The surface this minibinder covers on its target, an EthD domain-containing protein from Sphingomonas, spans a run of helices, part of a strand and a loop near the N-terminus.

Target sequence: MTIAFAVPRGRTAGNLAPPPPFEQRIVPPAAPGRGQIMVKFTILLKRKPSLTHDQFVEHHRNIHADLFMSVAVVKATVRRYVQQHALPVELPGMPPVKYDGVTELWFDDVEALERCFSDSEYLQRIRPDEESFLDLHGCDFIVSRENVVKA

Starting binder, 72 residues in three helices: SDELKRLAERVERALRESGDGDVSLFRAWMLLKQASSDPAFDEEDRRRIRRLLERLEREARSRAERRAAAQQ

Here is the predicted structure of the unmutated complex.
């Protein structure tokens, strides 16, 4: 079966007023409050086979995190960013850990998430770094809302 | 398979619904990415899905490059 899809024609750069030079103030994410209906993007991370787990952790923490936070659309849309790195823990009856880590990102809504990950600066600067240390086909994700049961 | 046909229809819809072509590509990517690990698809279909993902990623990168060049 051939999936007959094409990128929709018709968007020219001139027809959408681009935002002016990045004049929009990037506001740090506010602490959660009454409006805890933010959207969470959870990414399950698998390292490139050529890396050890420790090499993955070092790159994720020190190189990727700084790069990620340097991009304007990230500053404008990501309200909270947490990295998790797998511990070498084996639990009885459970299979070995499948992933090296988890990225958790909070956005105001799905539209903000979509804006972040479709952005041209993201695709030009962050995506190549992801390709350098992740097995992208082995990564997975979920878009969700939190239900805080115990804080 | 019927699952692959339904996926194709969802991807085509996602590509047509947004007024922003970059967002449309990302939505299509999300659908295909989730499908690429879905056990409802056999390995042959998952390989086809991965090839589509790679094409979408190349197109998204190409559009980003053209957009950056136009801003210079």
């Amino acid at each position: 079966m051939t999936i007959a899809f094409a990128v929709p024609r018709g968007r020219t750069a001139g027809n959408l007023a681009p935002p002016p030079p990045f004049e929009q103030r990037i506001v740090p994410p506010a602490a959660p409050g009454r409006g805890q209906i933010m959207v969470k993007f959870t990414i399950l991370l698998k390292r490139k086979p050529s890396l050890t787990h420790d090499q993955f952790v070092e790159h994720h923490r020190n190189i990727h995190a700084d790069l990620f936070m340097s991009v304007a659309v990230v500053k404008a849309t990501v309200r909270r960013y947490v990295q998790q790195h797998a511990l070498p823990v084996e639990l009885p009856g459970m299979p070995p850990v499948k992933y090296d880590g988890v990225t958790e990102l909070w956005f105001d809504d799905v539209e903000a998430l979509e804006r972040c990950f479709s952005d041209s600066e993201y695709l030009q600067r962050i995506r190549p770094d992801e390709e350098s240390f992740l097995d992208l086909h082995g990564c997975d994700f979920i878009v969700s809302r939190e239900n805080v049961v115990k804080a | 398979s019927d699952e692959l046909k339904r996926l194709a229809e969802r991807v085509e819809r996602a590509l047509r619904e947004s007024g922003d072509g970059d967002v449309s590509l990302f939505r299509a990517w999300m659908l295909l990415k989730q499908a690429s690990s879905d056990p409802a698809f056999d390995e042959e279909d998952r390989r086809r899905i991965r090839r589509l993902l790679e094409r979408l990623e190349r197109e998204a990168r190409s559009r980003a490059e053209r957009r950056a060049a136009a801003q210079q």

Every structure and outcome here is computed rather than measured. All mutations are in the binder, and each candidate is built from and compared with the best design so far.

## Candidate 1

Are Val23Leu, Trp29Phe and Leu53Ile together a predicted help to binding, a hindrance, or neither?

Neither, really, so the starting design stays. In helix 2, Leu23 keeps target Glu114 and also reaches Ser118, while the smaller ring at 29 trades target Phe141 for Leu136. In helix 3, Ile53 meets target Leu136 and His137. The binder shifts and loses hydrogen bonds to target His137 and Asp140, so gains and losses may cancel.

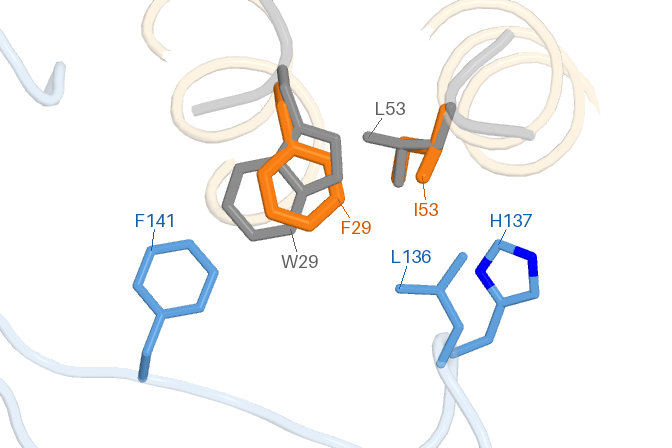
Trp29Phe and Leu53Ile with target Leu136, His137 and Phe141, old side chains in gray, new in orange and target residues in blue. Throughout, dashed lines are the polar contacts of just the one model drawn; some don't hold up in repeat predictions, and the text doesn't count them.

## Candidate 2

Can you say whether Leu56Ile raises predicted binding?

It doesn't; modelled binding is flat, and leucine stays. Leu56 in helix 3 rests against target Phe5. Isoleucine loses that contact, as does binder Leu15, suggesting that these contacts contribute little.

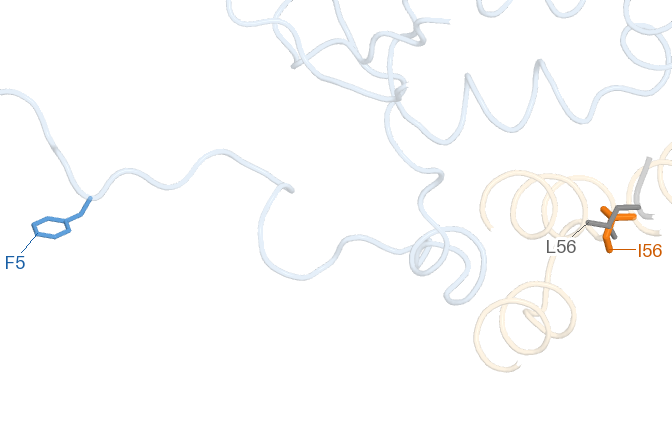
Leu56Ile with target Phe5.

## Candidate 3

Does the variant with Asp22Asn, Arg48Trp and Ala64Leu retain less predicted affinity than the best design so far?

Yes, it is expected to retain less, and is dropped. Asn22 in helix 2 gains a hydrogen bond to the backbone of target Ser118, while position 48 has no lasting contact either way. In helix 3, Leu64 loses alanine's contact with target Ser120 and its backbone hydrogen bond to Gln124. Leucine may be too bulky here, though it is not tested alone.

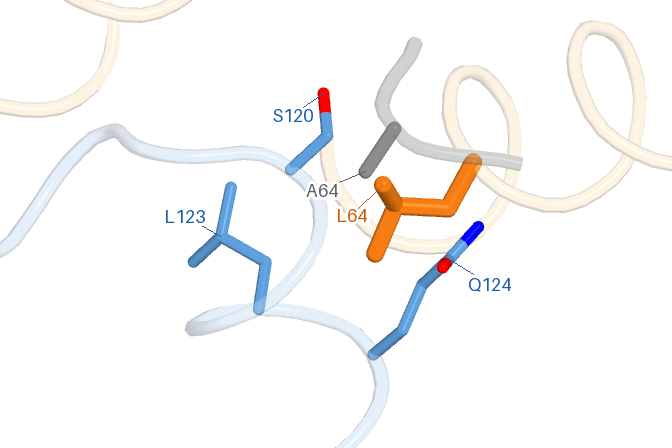
Ala64Leu with target Ser120, Leu123 and Gln124.

## Candidate 4

What is your verdict on Asp22Asn, Arg61Gln and Arg67Gln: help, hindrance, or neither?

A predicted help, and all three carry forward. Asn22 settles against target Ser118. In helix 3, Gln61 gives up a salt bridge to target Glu131 but keeps its hydrogen bond to the Leu123 backbone, and Gln67 grazes target Ser120. As the binder shifts, its Lys33 gains a salt bridge to target Asp140. The benefit may lie in this overall repositioning.

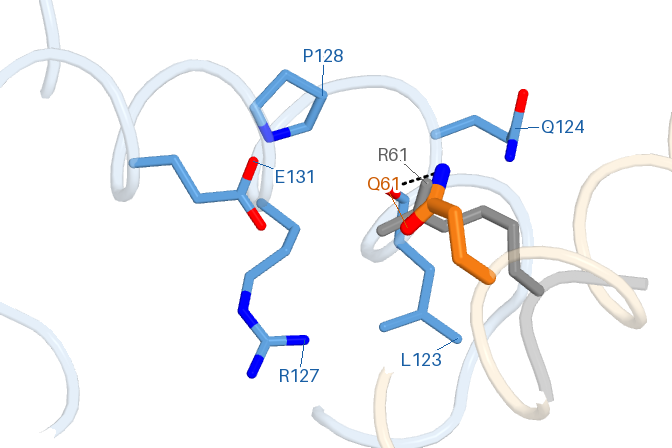
Arg61Gln with target Leu123, Gln124, Arg127 and Glu131.

## Candidate 5

Do Asn22Asp, Gln61Arg and Glu65Arg raise predicted binding?

They don't; they lower it in the model and are discarded. Arg61 regains target Glu131 but loses the Leu123 hydrogen bond, and binder Lys33 loses its bridge to target Asp140. Contacts at 22 and 65 hardly change. Undoing two of the previous mutations seems costly, hinting that a neutral amide suits 22, 61 or both.

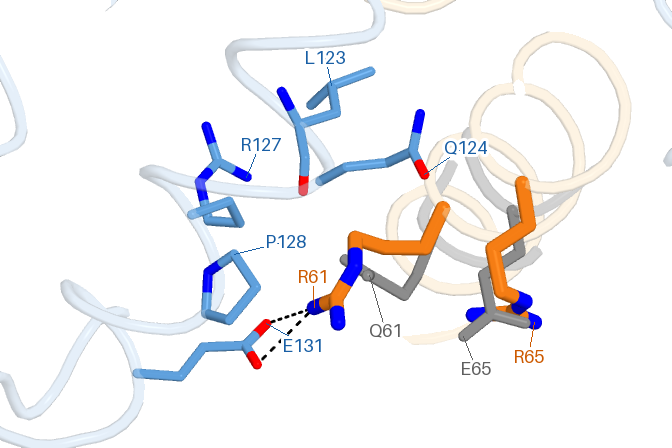
Gln61Arg and Glu65Arg with target Leu123, Gln124 and Glu131.

## Candidate 6

Does the Ala70Glu variant retain less predicted affinity?

No, it is computed to retain about the same, and alanine stays. Near the end of helix 3, neither side chain holds a target contact. Binder Lys33 loses its bridge to target Asp140, which therefore looks dispensable.

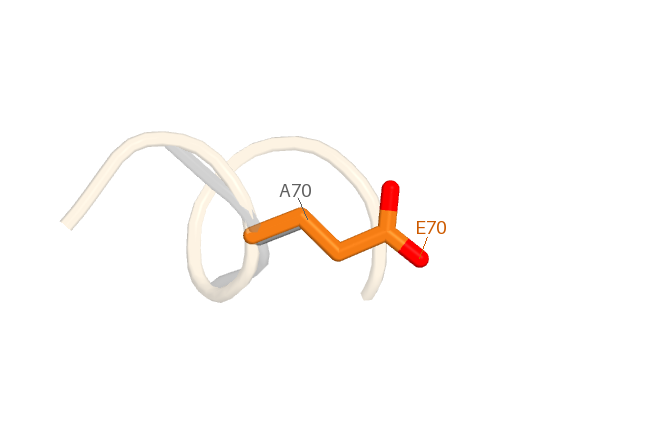
Ala70Glu, with no target residue near enough to draw.

## Candidate 7

Would Asn22Glu, Ser37Glu and Glu65Pro help binding, hinder it, or neither?

They are predicted to hinder it greatly and are dropped. Beforehand, these positions meet target Ser118 and brush Asp140 and Gln124, respectively. The variant cannot be placed reliably, so its contacts are unknown. Glu37 might repel target Asp140, and proline might distort helix 3.

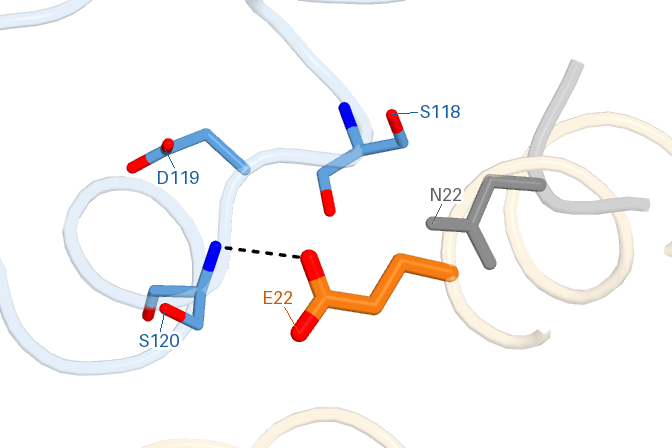
Asn22Glu with target Ser118, Asp119 and Ser120.

## Candidate 8

Can you say whether Ala68Leu raises predicted binding?

It does, and Leu68 is kept. Alanine, late in helix 3, only skims target Gln124, whereas leucine lies against Ser120, Glu121 and Gln124. Binder Gln61 and Gln67 also gain hydrogen bonds to target Gln124 and Ser120, respectively. The longer side chain probably helps by covering the carbon portions of these polar residues.

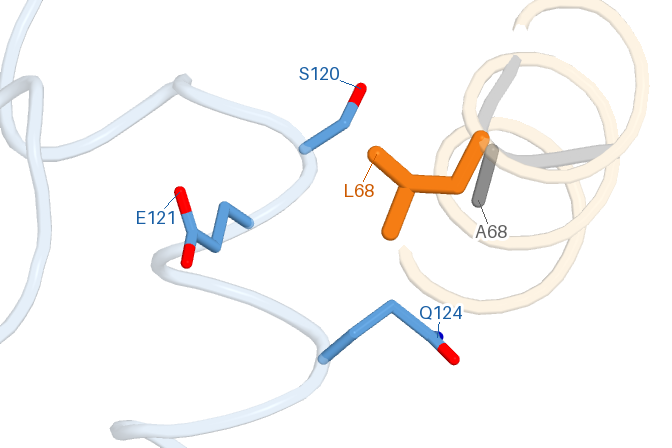
Ala68Leu with target Ser120, Glu121 and Gln124.

## Candidate 9

Does the variant with Glu3Leu, Leu52Gln and Leu53Asp retain less predicted affinity?

Yes, it retains less in the model and is set aside. Position 3 stays out of contact. Gln52 newly reaches target Ile3, Ala4 and Phe5, and Asp53 adds a hydrogen bond to target His137. However, binder Lys33 loses its bonds to the backbone of target His137 and Cys139, which may outweigh those gains.

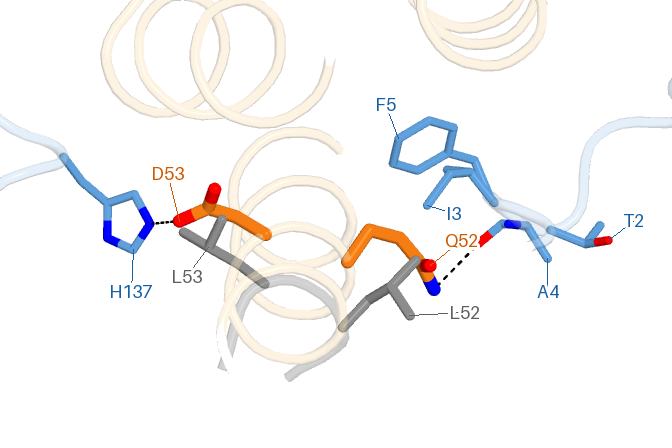
Leu52Gln and Leu53Asp with target Ile3, Ala4, Phe5 and His137.

## Candidate 10

Are Leu53Ile, Glu54Asp and Glu65Arg a help, a hindrance, or neither?

A predicted help, and all three are adopted. Ile53 keeps leucine's contact with target His137, the shorter Asp54 turns a simple contact with that histidine into a hydrogen bond, and Arg65 leans more fully on target Gln124. Binder Lys33 regains the backbone of target Leu136, and binder Glu57 pairs with target Arg127. Ile53 and Arg65 each appear earlier without a gain, making Asp54 a plausible but unproven cause.

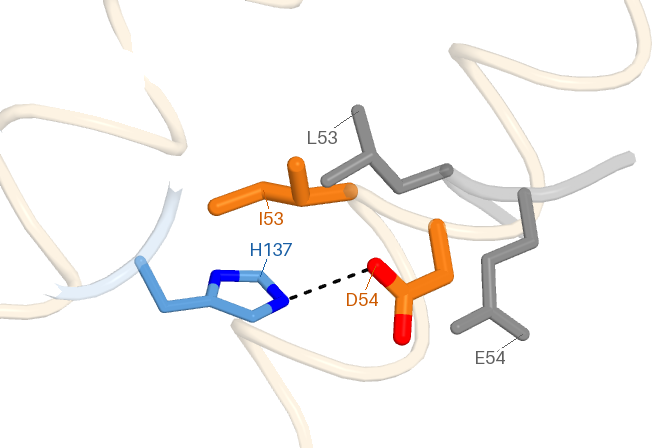
Leu53Ile and Glu54Asp with target His137.

## Candidate 11

Does Gly19Asn raise predicted binding?

It doesn't; computed binding is flat, and glycine stays. In the loop between helices 1 and 2, neither residue engages the target, which likely explains the tolerance.

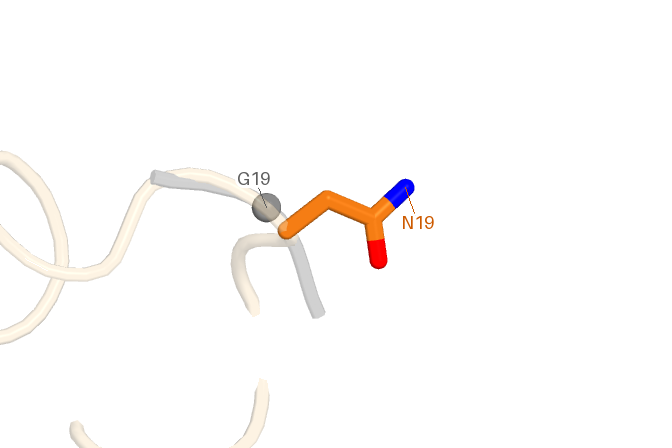
Gly19Asn, with no target residue near enough to draw.

## Candidate 12

Does the variant with Val23Trp, Leu56Gln and Arg65Gln retain less predicted affinity?

Yes, far less, and it is discarded. The contacts don't explain this: 23 still meets target Glu114, 65 still meets target Gln124, and 56 has no steady partner. Tryptophan's bulk, or a polar residue disturbing the binder's own packing, could be responsible.

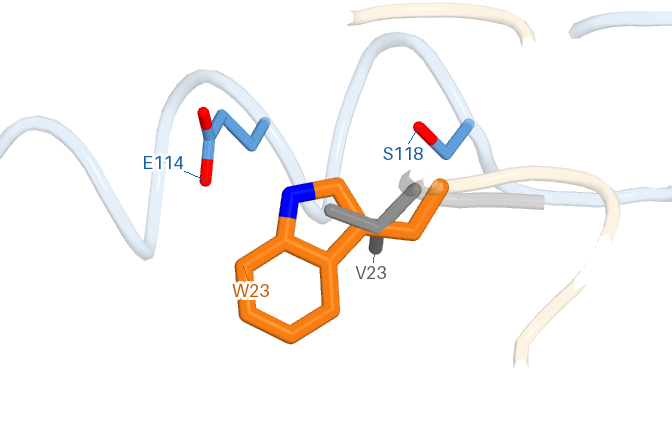
Val23Trp with target Glu114 and Ser118.

## Candidate 13

What is your verdict on Glu17Phe, Phe26Arg and Lys33Thr: help, hindrance, or neither?

A large predicted hindrance, so none is kept. No reliable bound arrangement emerges. Loop residue Glu17 has no target contact to lose, but in helix 2, Phe26 nestles against target Leu113, Glu114 and Phe117, and Lys33 bonds to the backbone of target Leu136, His137 and Cys139. Arginine probably suits the largely greasy patch poorly, and threonine is likely too short to replace lysine.

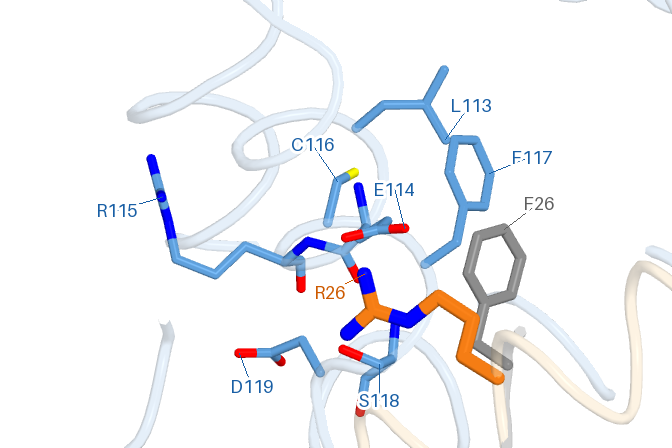
Phe26Arg, laid onto the earlier design's pose, with target Leu113, Glu114 and Phe117.

## Candidate 14

Do Leu4Phe, Arg16Tyr and Arg27Leu raise predicted binding?

They don't; they are expected to lower it, and are dropped. In helix 1, position 4 stays out of contact and 16 loses a faint touch on target Arg11. Leu27 in helix 2 still meets target Glu114 but cannot form arginine's salt bridge, the likeliest cost.

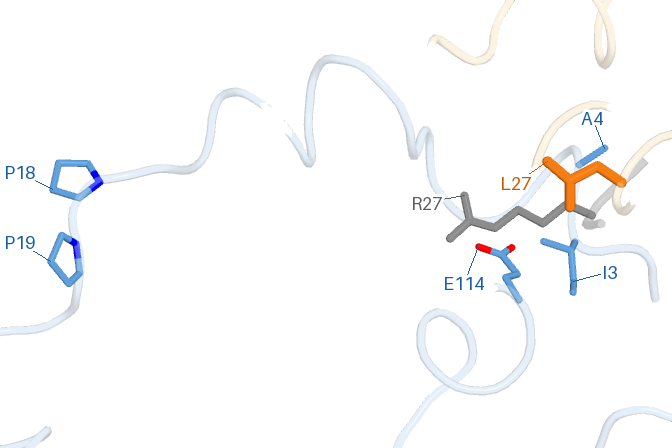
Arg27Leu with target Ile3, Ala4 and Glu114.

## Candidate 15

Does the variant with Leu15Met, Lys33Leu and Glu57Lys retain less predicted affinity?

Yes, it is computed to retain less, and is set aside. Met15 loses a glancing contact with target Arg11, and Lys57 switches the salt bridge from target Arg127 to Glu131. Leu33 touches target Leu136, His137 and Phe141 but has no amino group to offer the backbone carbonyls. Those missing hydrogen bonds may drive the decline, though binder Asp54 also loses its bond to target His137.

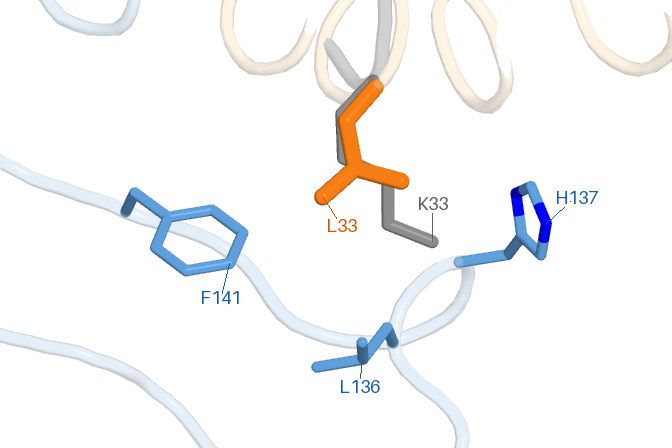
Lys33Leu with target Leu136, His137 and Phe141.

## Candidate 16

Would Leu15Val, Arg16Trp and Arg63Ser help binding, hinder it, or neither?

They are predicted to hinder it and are not kept. Positions 15 and 16 swap faint contacts with target Arg11 for equally faint ones around Pro8, while 63 in helix 3 stays unengaged. The contacts offer no clear reason.

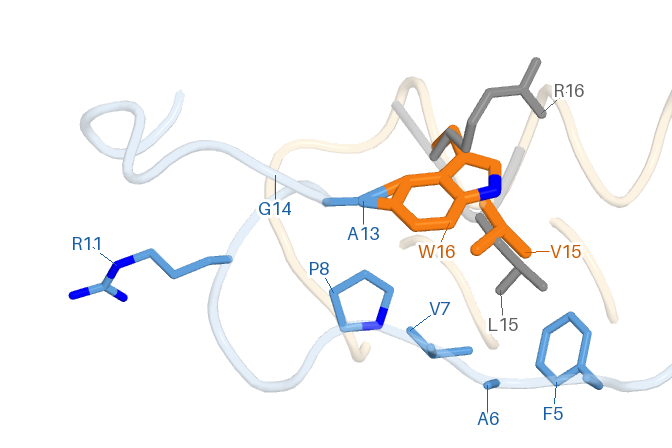
Leu15Val and Arg16Trp with target Phe5, Ala6, Pro8 and Arg11.

## What the target wants

The overall best is candidate 10, predicted to bind far better than the start. It carries Asp22Asn, Leu53Ile, Glu54Asp, Arg61Gln, Glu65Arg, Arg67Gln and Ala68Leu.

Final sequence: SDELKRLAERVERALRESGDGNVSLFRAWMLLKQASSDPAFDEEDRRRIRRLIDRLEREAQSRARRQLAAQQ

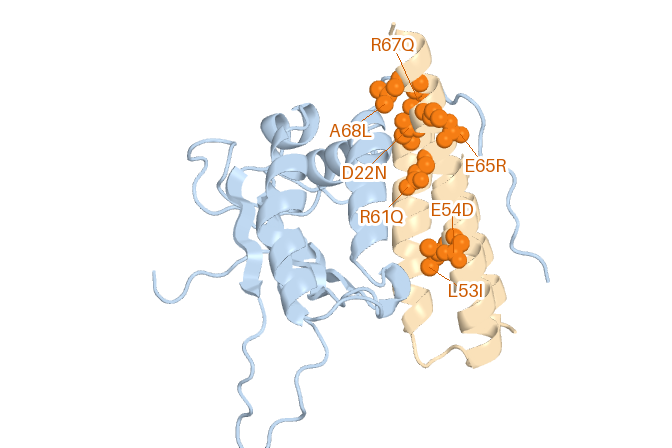
The final complex, with the target pale blue, the binder pale orange and side chains that differ from the start as orange spheres.

The predictions favor an interface carried by binder helices 2 and 3, although most evidence comes from grouped mutations. Helix 2 offers aromatic Phe26 to target Leu113 and Phe117, positive Arg27 to target Glu114, and the long hydrogen-bond donor Lys33 to the target backbone around His137. Its Trp29 and Met30 cover target Phe141, and neutral Asn22 meets target Ser118.

On helix 3, the predictions favor hydrophobic Ile53 and short, polar Asp54 at target His137, with Glu57 facing target Arg127 and Gln61 bonding to target Glu131. Small Ala64, long Arg65 and polar Gln67 line the target from Ser120 to Gln124, alongside binder Leu68, the only gain traced to a single mutation.

They argue against combinations that remove the ring at 26, the charge at 27 or the lysine at 33, add much bulk at 23 or 64, or put proline in helix 3. Extra contacts with the target's N-terminal loop bring no evident reward.